Reshaping a Nanobody Interface on an L7Ae-like Ribosomal Protein

The surface covered here is a mixed one. Helices supply leucine, threonine and an exposed lysine, a neighboring strand adds another lysine beside a valine and an asparagine, and the loops around them bring arginine, proline and aspartate. Greasy patches therefore lie close to charges of both signs. The target is the 50S ribosomal protein L7ae-like protein from Clostridia, possibly a single domain of it, and it belongs to a family well known for binding RNA. The binder is a nanobody, a single antibody domain that makes contact mainly through three loops, CDR1, CDR2 and CDR3.

None of these nanobodies has been made or tested: the structures and the binding effects are all computed.

Target sequence: MLFYNSLQRRVLMKLEELAKVQITVGTKSLMRRLNADEVQEVFLADDADLYLKQKVTTLCDERNVPVNKVRSMQELGQACGVKVDTAAVGVLK
Starting nanobody sequence: QVQLVESGGGLVQTGGSLRLSCAASGRTFSDYDMGWFRQAPGKEREFVSSIWTDPGIAFYANSVKGRFTISRDNAKNTVYLQMNSLKAEDTAVYYCAAGDAYTLFWKEPEQYAYWGQGTQVTVSS

Structure prediction before any mutation:
């Protein structure tokens, strides 16, 4: 299937738009939703633990889900409207 | 601004190995995600491998997984591609690329702002 060897153009969301869409917050729920093929895009904090980043990026790569890096867990948490630092967020399909 | 120069290409037999190097000049090499792309005649440029600023995170095209290894040495401003078990299908011009560390999708050439001029790899069967 030729079109699967060419990456389709992707329109990635801006961080501030997360409040307007259905999301899953946190690594455990994100990994579950990724395995269920329910995630269209991931936001990942660059200051999150390396093992967590490796787990998330590995699964995103397997599922061909783009990853947006965010500078900090504080910034990502604030964008999601939560009061805690947030390592990973998935935008649901 | 960063300039990229690839080296290490050449002619090699099927099953052989090559190591490509990409030397970066510029003051902020450690701020960039780095990638390797390749282009065979008459085909579009395709993703081969990338490595984030955090060198523990690297990605590979399915066609090269297990055979190719990307690495970076930020002290030397250099990224490498070790290519083992080479196949005729690996014949292409290989390009080094650099993009903002906050790249939207590392497999897309459009995410990379800086490109080298390429180095030819030819694998004879």
């Amino acid at each position: 299937m030729l079109f699967y060897n060419s990456l389709q153009r992707r329109v990635l969301m801006k961080l501030e738009e997360l409040a307007k869409v259905q999301i899953t917050v946190g690594t455990k729920s994100l990994m579950r939703r990724l395995n269920a093929d329910e995630v269209q895009e991931v936001f990942l904090a660059d200051d999150a633990d390396l093992y967590l980043k490796q787990k998330v990026t590995t699964l995103c790569d397997e599922r061909n889900v783009p990853v947006n890096k965010v500078r900090s867990m504080q910034e990502l948490g604030q964008a999601c409207g939560v009061k805690v630092d947030t390592a990973a967020v998935g935008v649901l399909k | 601004q960063v300039q990229l120069v690839e080296s290490g290409g050449g002619l090699v037999q099927t099953g052989g190995s090559l190591r490509l190097s990409c030397a970066a000049s510029g003051r902020t090499f450690s701020d960039y995600d780095m990638g390797w792309f390749r282009q065979a005649p008459g085909k579009e440029r395709e993703f081969v491998s990338s490595i984030w600023t955090d060198p523990g995170i690297a990605f590979y095209a399915n066609s090269v997984k297990g055979r190719f290894t990307i690495s970076r040495d930020n002290a030397k401003n250099t990224v490498y591609l070790q290519m083992n078990s080479l196949k005729a299908e690996d014949t292409a011009v290989y390009y080094c690329a650099a993009g903002d560390a906050y790249t939207l999708f590392w497999k897309e050439p459009e995410q990379y702002a800086y490109w080298g001029q390429g180095t030819q790899v030819t694998v004879s069967s």

Residues are numbered sequentially along each chain as shown, not by an antibody scheme. In the starting model, binder Asp33 (CDR1) forms a salt bridge with target Lys69, and binder Asp54 (CDR2) forms one with target Lys53. Binder Trp52, Ile57 and Phe59 of CDR2 lie against the helix that carries target Leu50, Thr57 and Asp61. CDR3 reaches the strand and loops, with binder Trp106 against target Asp61 and Val67. Each trial makes its swap in the reference, the best design so far.

Trial 1. Gly56→Arg. Residue 56 lies in CDR2, where the glycine has no side chain to offer and holds target Gln54 only through a backbone hydrogen bond. After Gly56→Arg, the binder is predicted to bind more tightly, and the variant becomes the reference. Arg56 keeps the backbone hydrogen bond and lays its side chain against target Leu50, although it also sits near the like charge of target Lys53. The added reach probably helps, but the pose shifts too. Binder Trp106 and Lys107 gain hydrogen bonds to target Asp61, and binder Glu108 gains a salt bridge with target Arg10, so the benefit may not be local.

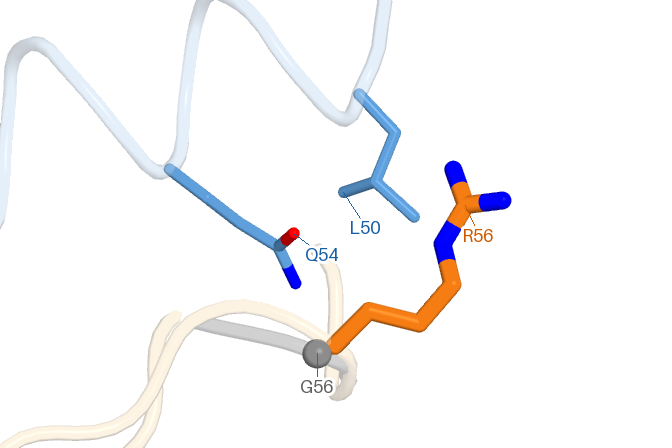
Close-up of Gly56→Arg, with the old side chain in gray, the new one in orange and target residues Leu50 and Gln54 in blue. Only one of the repeated predictions is pictured each time, with dashes for its possible hydrogen bonds; the text follows the consensus of the predictions, so the two can differ.

Trial 2. Leu104→Lys. Residue 104 is in CDR3, and its leucine rests on target Arg10, Val11 and Leu12. The modelled interface with the target after Leu104→Lys is plausibly more stable, and the swap is carried forward. Lys104 still touches target Leu12, but now also meets target Asn68, with a hydrogen bond to it, and pairs backbone to backbone with target Val67. A likely reason is that lysine can satisfy a polar neighbor such as asparagine, which leucine cannot.

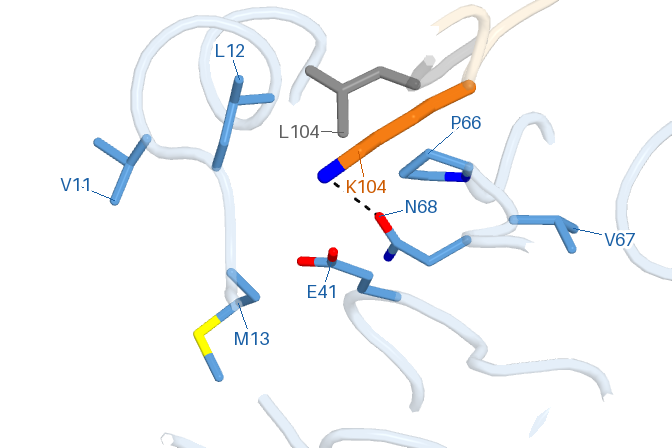
Close-up of Leu104→Lys, with target residues including Leu12, Val67 and Asn68.

Trial 3. Trp52→Leu. Trp52, in CDR2, spreads over target Thr57, Val67 and Lys69, bridging helix and strand. Trp52→Leu is predicted, relative to the reference, to be strongly detrimental to binding the target, and the reference stands. Leu52 keeps no lasting contact with the target. The pose shifts, binder Ile57 trades target Thr57 for Leu50, and binder Lys107 loses its hydrogen bond to the backbone of target Asp61. Leucine is probably too small to cover the area that the tryptophan fills.

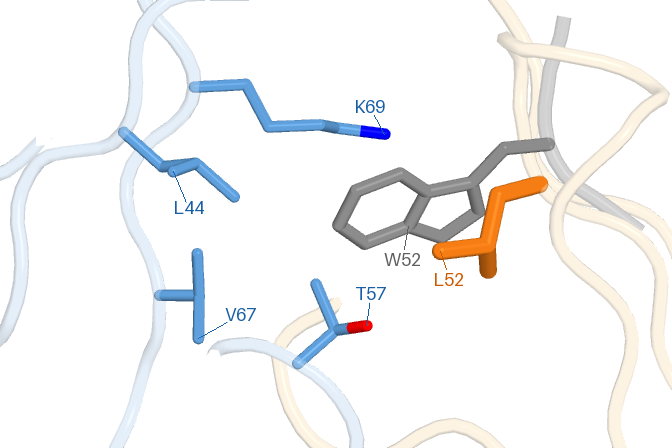
Close-up of Trp52→Leu, with target residues Leu44, Thr57, Val67 and Lys69.

Trial 4. Phe105→Val. Phe105, in CDR3, lies against target Pro66. After Phe105→Val, the binder is predicted to bind about as before, and the reference is unchanged. Val105 only grazes target Leu12 and Val67, and the pose shifts. Binder Lys104 loses its hydrogen bonds to target Val67 and Asn68, and binder Trp106 loses its own to target Asp61. In return, binder Trp52 reaches target Leu44, and binder Tyr102 packs against and hydrogen-bonds to target Asp46. These gains may offset the losses, though the contacts alone do not settle it.

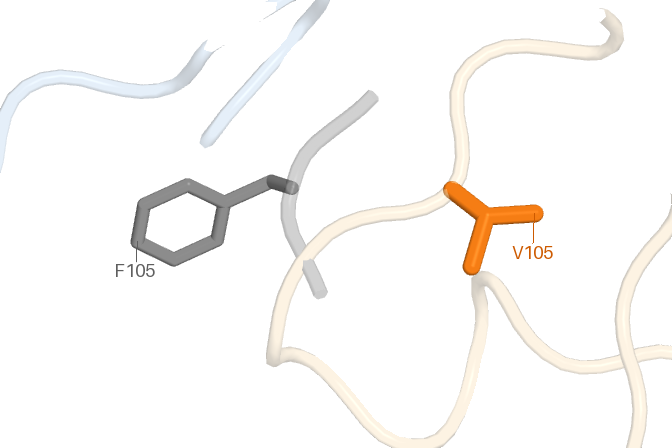
Close-up of Phe105→Val, the old binder laid onto the new pose, with no target residue near enough to be drawn.

Trial 5. Trp52→Tyr. This swap returns to the CDR2 tryptophan over target Thr57, Val67 and Lys69, now replacing it with a smaller aromatic residue. The modelled interface with the target after Trp52→Tyr is plausibly far less stable, so the reference is retained. Tyr52 holds on to target Lys69 but not to Thr57 or Val67. The pose shifts again, and binder Lys104 and Trp106 lose hydrogen bonds to target Val67, Asn68 and Asp61. As with leucine, the shortfall is probably one of size; an aromatic ring alone does not appear to be enough.

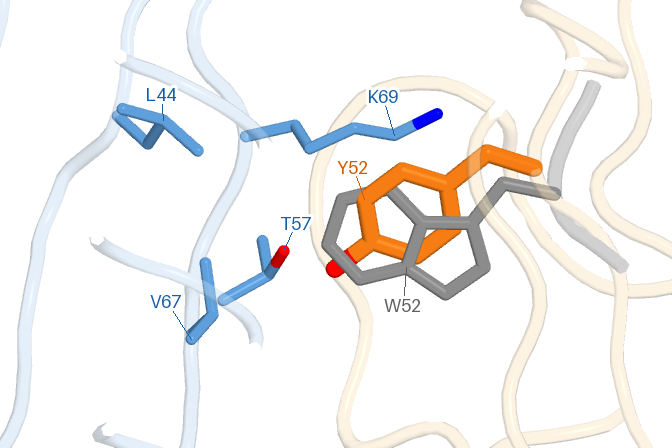
Close-up of Trp52→Tyr, with target residues Leu44, Thr57, Val67 and Lys69.

Trial 6. Tyr102→Arg. Residue 102 is in CDR3. In the reference its tyrosine makes no lasting contact with the target, though target Asp46 and Lys69 are nearby. Tyr102→Arg is predicted, relative to the reference, to be beneficial for binding the target, and the variant becomes the new reference. Arg102 forms a salt bridge with target Asp46, lies along target Lys69 and hydrogen-bonds to that lysine's backbone. Binder Glu110 also comes to rest on target Leu7. The gain plausibly comes from a charged side chain making contacts where the tyrosine made none.

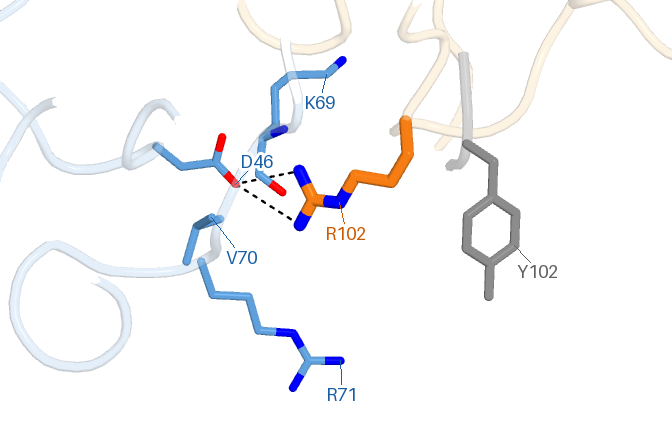
Close-up of Tyr102→Arg, with target residues Asp46, Lys69, Val70 and Arg71.

Trial 7. Arg102→Pro. The arginine now in the reference holds target Asp46 by charge and target Lys69 by packing and a hydrogen bond to its backbone. After Arg102→Pro, the binder is predicted to bind much more loosely, and the reference keeps its arginine. Pro102 scarcely meets target Lys69, and binder Glu110 loses target Leu7. Proline's side chain has no charge and no hydrogen-bonding group, so it probably cannot replace what the arginine does.

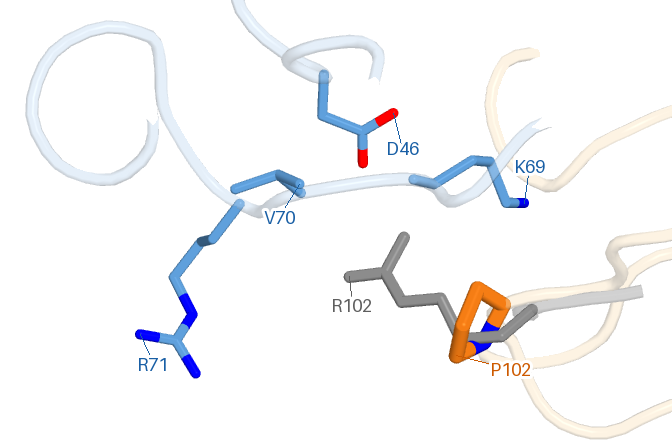
Close-up of Arg102→Pro, with target residues Asp46, Lys69, Val70 and Arg71.

Trial 8. Asp54→Ile. Asp54, in CDR2, forms a salt bridge with target Lys53. The modelled interface with the target after Asp54→Ile is plausibly far less stable, and the reference stays in place. The salt bridge disappears. Ile54 makes a backbone hydrogen bond to target Lys69, and binder Pro55 moves onto target Lys53, but binder Arg56 loses both target Leu50 and its hydrogen bond to Gln54. Losing the negative charge opposite a lysine is a likely part of the cost, alongside the disturbance at Arg56.

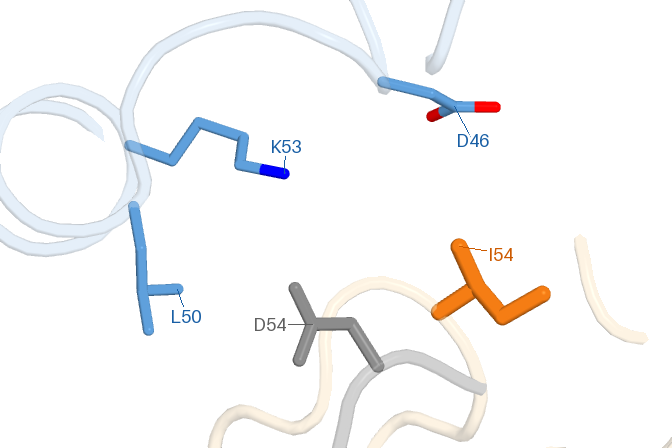
Close-up of Asp54→Ile, with target residues Asp46, Leu50 and Lys53.

Trial 9. Asp33→Arg. Asp33 is the CDR1 contact, joined to target Lys69 by a salt bridge. Asp33→Arg is predicted, relative to the reference, to be strongly detrimental to binding the target, and it is not carried forward. The model gives no reliable placement for the variant, so there are no new contacts to read. The swap removes the negative charge that faces target Lys69 and puts a positive one in its place, which probably turns attraction into repulsion.

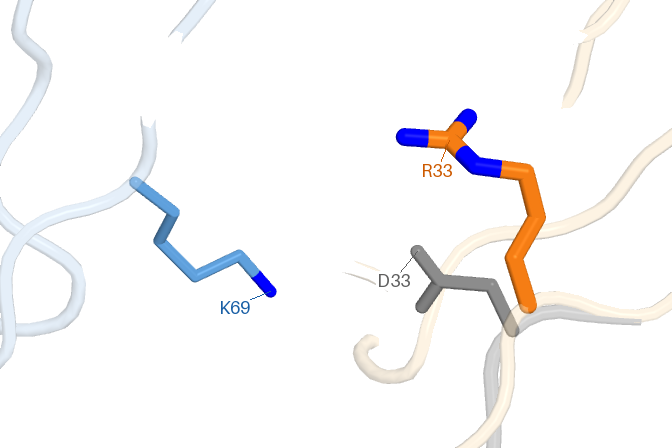
Close-up of Asp33→Arg, with target residue Lys69.

Trial 10. Ile57→Arg. Ile57, in CDR2, nestles against target Lys53, Gln54 and Thr57 on the helix. After Ile57→Arg, the binder is predicted to bind much more loosely, and the reference remains as it was. Here too the placement is too uncertain for contacts to be described. A plausible reason is that a long, positively charged side chain is a poor substitute for a compact, greasy one beside target Lys53.

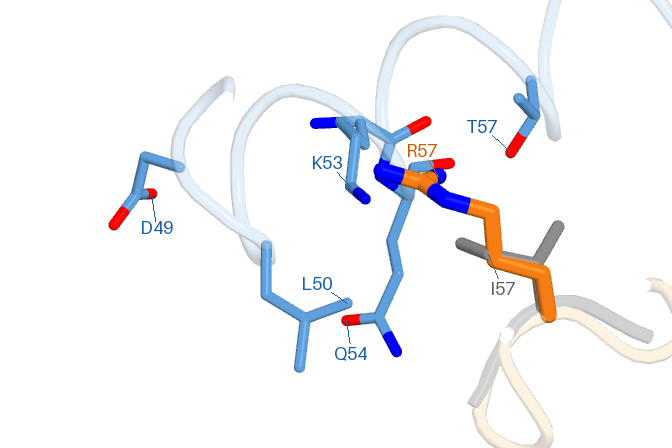
Close-up of Ile57→Arg, the variant laid onto the earlier design's pose, with target residues Asp49, Leu50, Lys53, Gln54 and Thr57.

Trial 11. Arg56→Ile. The CDR2 arginine from trial 1 packs against target Leu50, sits near target Lys53 and hydrogen-bonds to target Gln54 through its backbone. The modelled interface with the target after Arg56→Ile is plausibly far less stable, and Arg56 stays in the reference. Ile56 makes no lasting contact, even though it removes the like charge near target Lys53. Binder Asp54 loses its salt bridge with that lysine, and binder Trp106 its hydrogen bond to target Asp61. The shorter isoleucine probably lacks the arginine's reach.

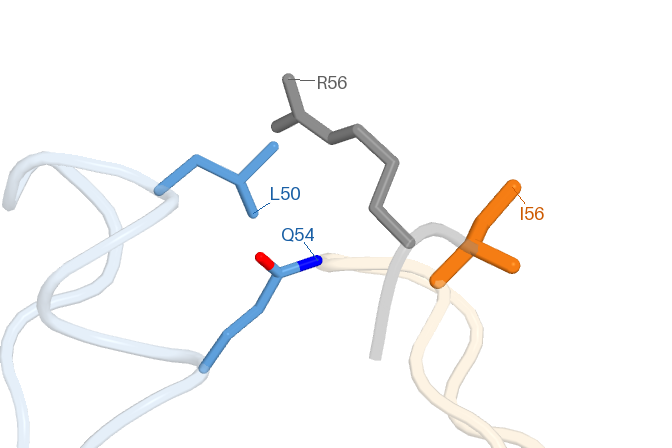
Close-up of Arg56→Ile, with target residues Leu50 and Gln54.

Trial 12. Asp54→Glu. This swap keeps the negative charge that pairs with target Lys53 and lengthens the side chain slightly. Asp54→Glu is predicted, relative to the reference, to be strongly detrimental to binding the target, and the reference keeps its aspartate. Glu54 retains the salt bridge and adds a backbone hydrogen bond to target Lys69. Binder Arg56, however, loses target Leu50 and Gln54, just as it does with isoleucine at 54. Charge is therefore not sufficient here; the extra length probably disturbs the neighboring part of the loop.

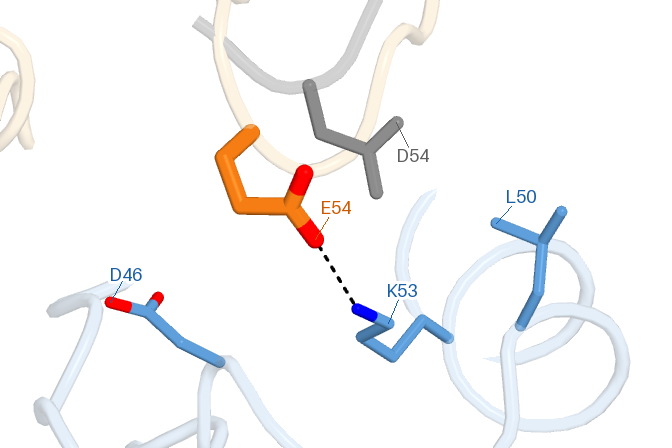
Close-up of Asp54→Glu, with target residues Asp46, Leu50 and Lys53.

Trial 13. Asp33→Tyr. The CDR1 aspartate, paired with target Lys69, is replaced this time by a neutral aromatic residue. After Asp33→Tyr, the binder is predicted to bind much more loosely, and the swap is dropped. The placement is again unreliable, so no contacts can be compared. Tyrosine brings no repelling charge, yet it also lacks the negative one, which suggests that the salt bridge itself matters.

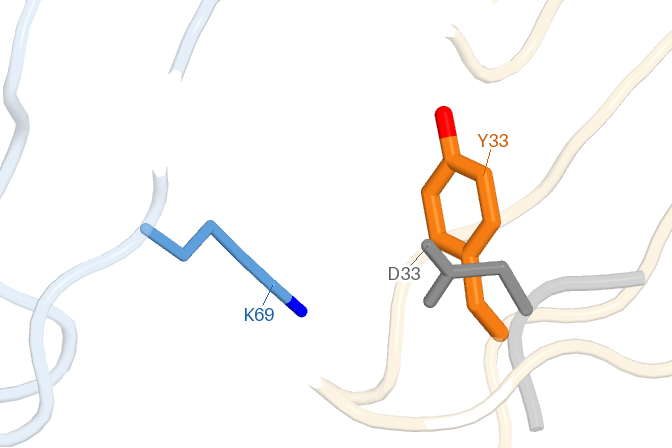
Close-up of Asp33→Tyr, with target residue Lys69.

Trial 14. Glu108→Ser. Glu108 is in CDR3. The salt bridge to target Arg10 that it gains in trial 1 is absent from the present reference, where it has no lasting contact with the target. The modelled interface with the target after Glu108→Ser is plausibly about as stable as before, and the reference does not change. Ser108 makes no lasting contact either, which is consistent with a position that contributes little directly.

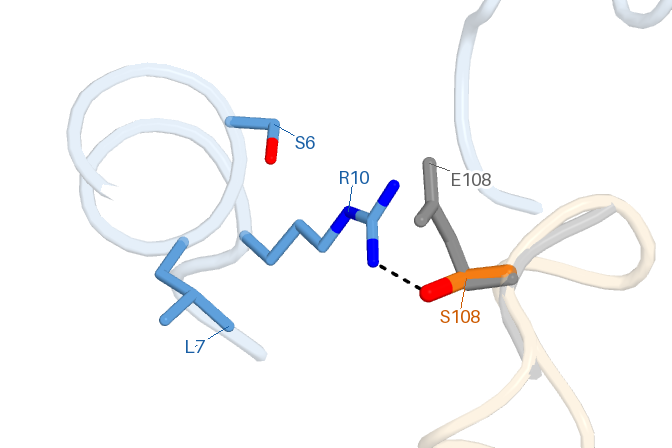
Close-up of Glu108→Ser, with target residues Ser6, Leu7 and Arg10.

Trial 15. Trp106→Leu. Trp106, in CDR3, packs against target Cys60, Asp61 and Val67 and hydrogen-bonds to Asp61. Trp106→Leu is predicted, relative to the reference, to be strongly detrimental to binding the target, and the tryptophan is retained. Leu106 has no lasting contact. The pose shifts, and binder Lys104 loses its hold on target Val67 and Asn68, while binder Trp52 gains target Leu44. Leucine is smaller and cannot make the side-chain hydrogen bond, so both packing and polarity are probably missed.

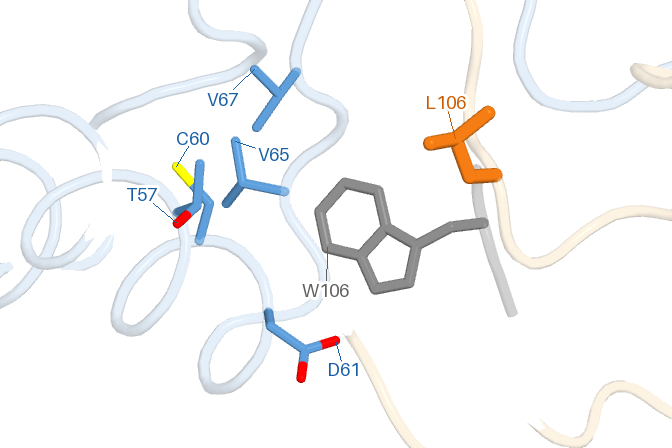
Close-up of Trp106→Leu, with target residues Thr57, Cys60, Asp61, Val65 and Val67.

Trial 16. Arg102→Asn. The CDR3 arginine, with its salt bridge to target Asp46 and its contacts to Lys69, gives way to a shorter, uncharged but polar residue. After Arg102→Asn, the binder is predicted to bind about as before, and the reference keeps Arg102. Asn102 gives up target Asp46, but still packs on target Lys69 and hydrogen-bonds to its backbone, and it adds packing and a hydrogen bond with target Asn68. The new polar contacts probably compensate for the lost salt bridge.

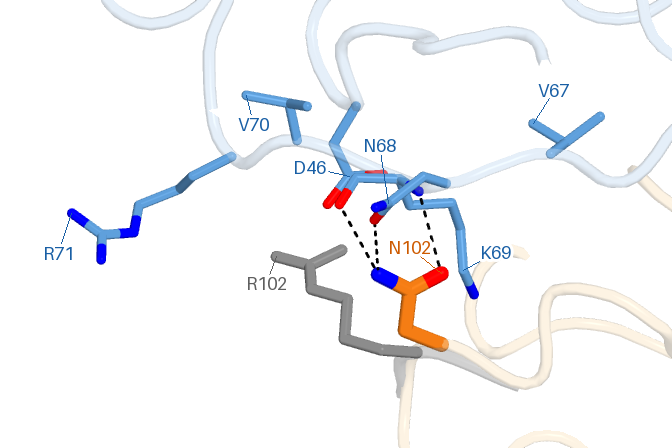
Close-up of Arg102→Asn, with target residues including Asp46, Asn68 and Lys69.

The best design overall is the reference set in trial 6, which carries Gly56→Arg + Leu104→Lys + Tyr102→Arg. It is predicted to bind far better than the starting nanobody, and its modelled interface is a confident one.

Final nanobody sequence: QVQLVESGGGLVQTGGSLRLSCAASGRTFSDYDMGWFRQAPGKEREFVSSIWTDPRIAFYANSVKGRFTISRDNAKNTVYLQMNSLKAEDTAVYYCAAGDARTKFWKEPEQYAYWGQGTQVTVSS

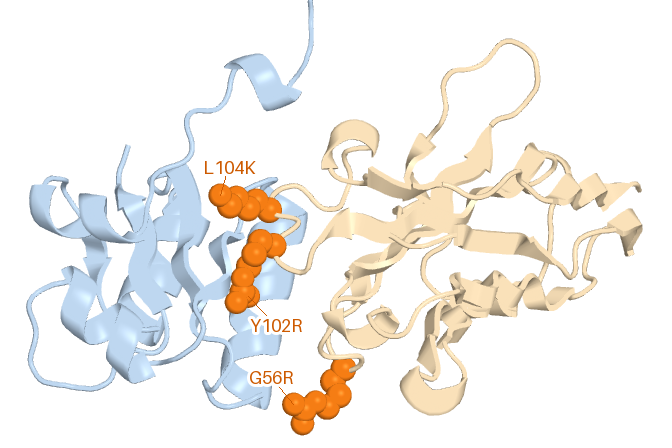
The whole final complex, with the target in pale blue, the binder in pale orange and the side chains that differ from the start as orange spheres.

What this target wants from a binder, as far as the predictions go, is a few large anchors framed by well-placed charges. They favor tryptophan at binder positions 52 and 106, where it covers target Thr57, Val67 and Lys69 in one case and target Cys60, Asp61 and Val67 in the other. Smaller replacements are predicted to fare much worse at both.

They favor aspartate at binder positions 33 and 54, facing target Lys69 and Lys53. Position 33 tolerates neither the positive nor the neutral replacement tried, and position 54 appears to need the short acid, since even glutamate is costly. At position 57 the greasy isoleucine is preferred to arginine.

At position 56 a long side chain that reaches target Leu50 is favored: arginine does better than glycine, and much better than isoleucine, even with target Lys53 close by. Because the pose moves when the arginine arrives, the source of that gain remains uncertain. Lysine is preferred to leucine at position 104, beside target Asn68, on the strength of a single comparison. Position 102 favors a polar side chain that can hydrogen-bond to the backbone of target Lys69. Arginine and asparagine are predicted to serve about equally, so the salt bridge to target Asp46 seems helpful but not essential, while proline is a poor choice.

Positions 105 and 108 look more forgiving, at least toward valine and serine respectively. Binder Phe59 and Lys107 also touch the target in the final model, but neither was varied, so their importance remains open. The things to avoid, on these predictions, are trimming the tryptophans, removing the acids that face the lysines or lengthening the one at position 54, and placing a positive charge at position 33 or 57.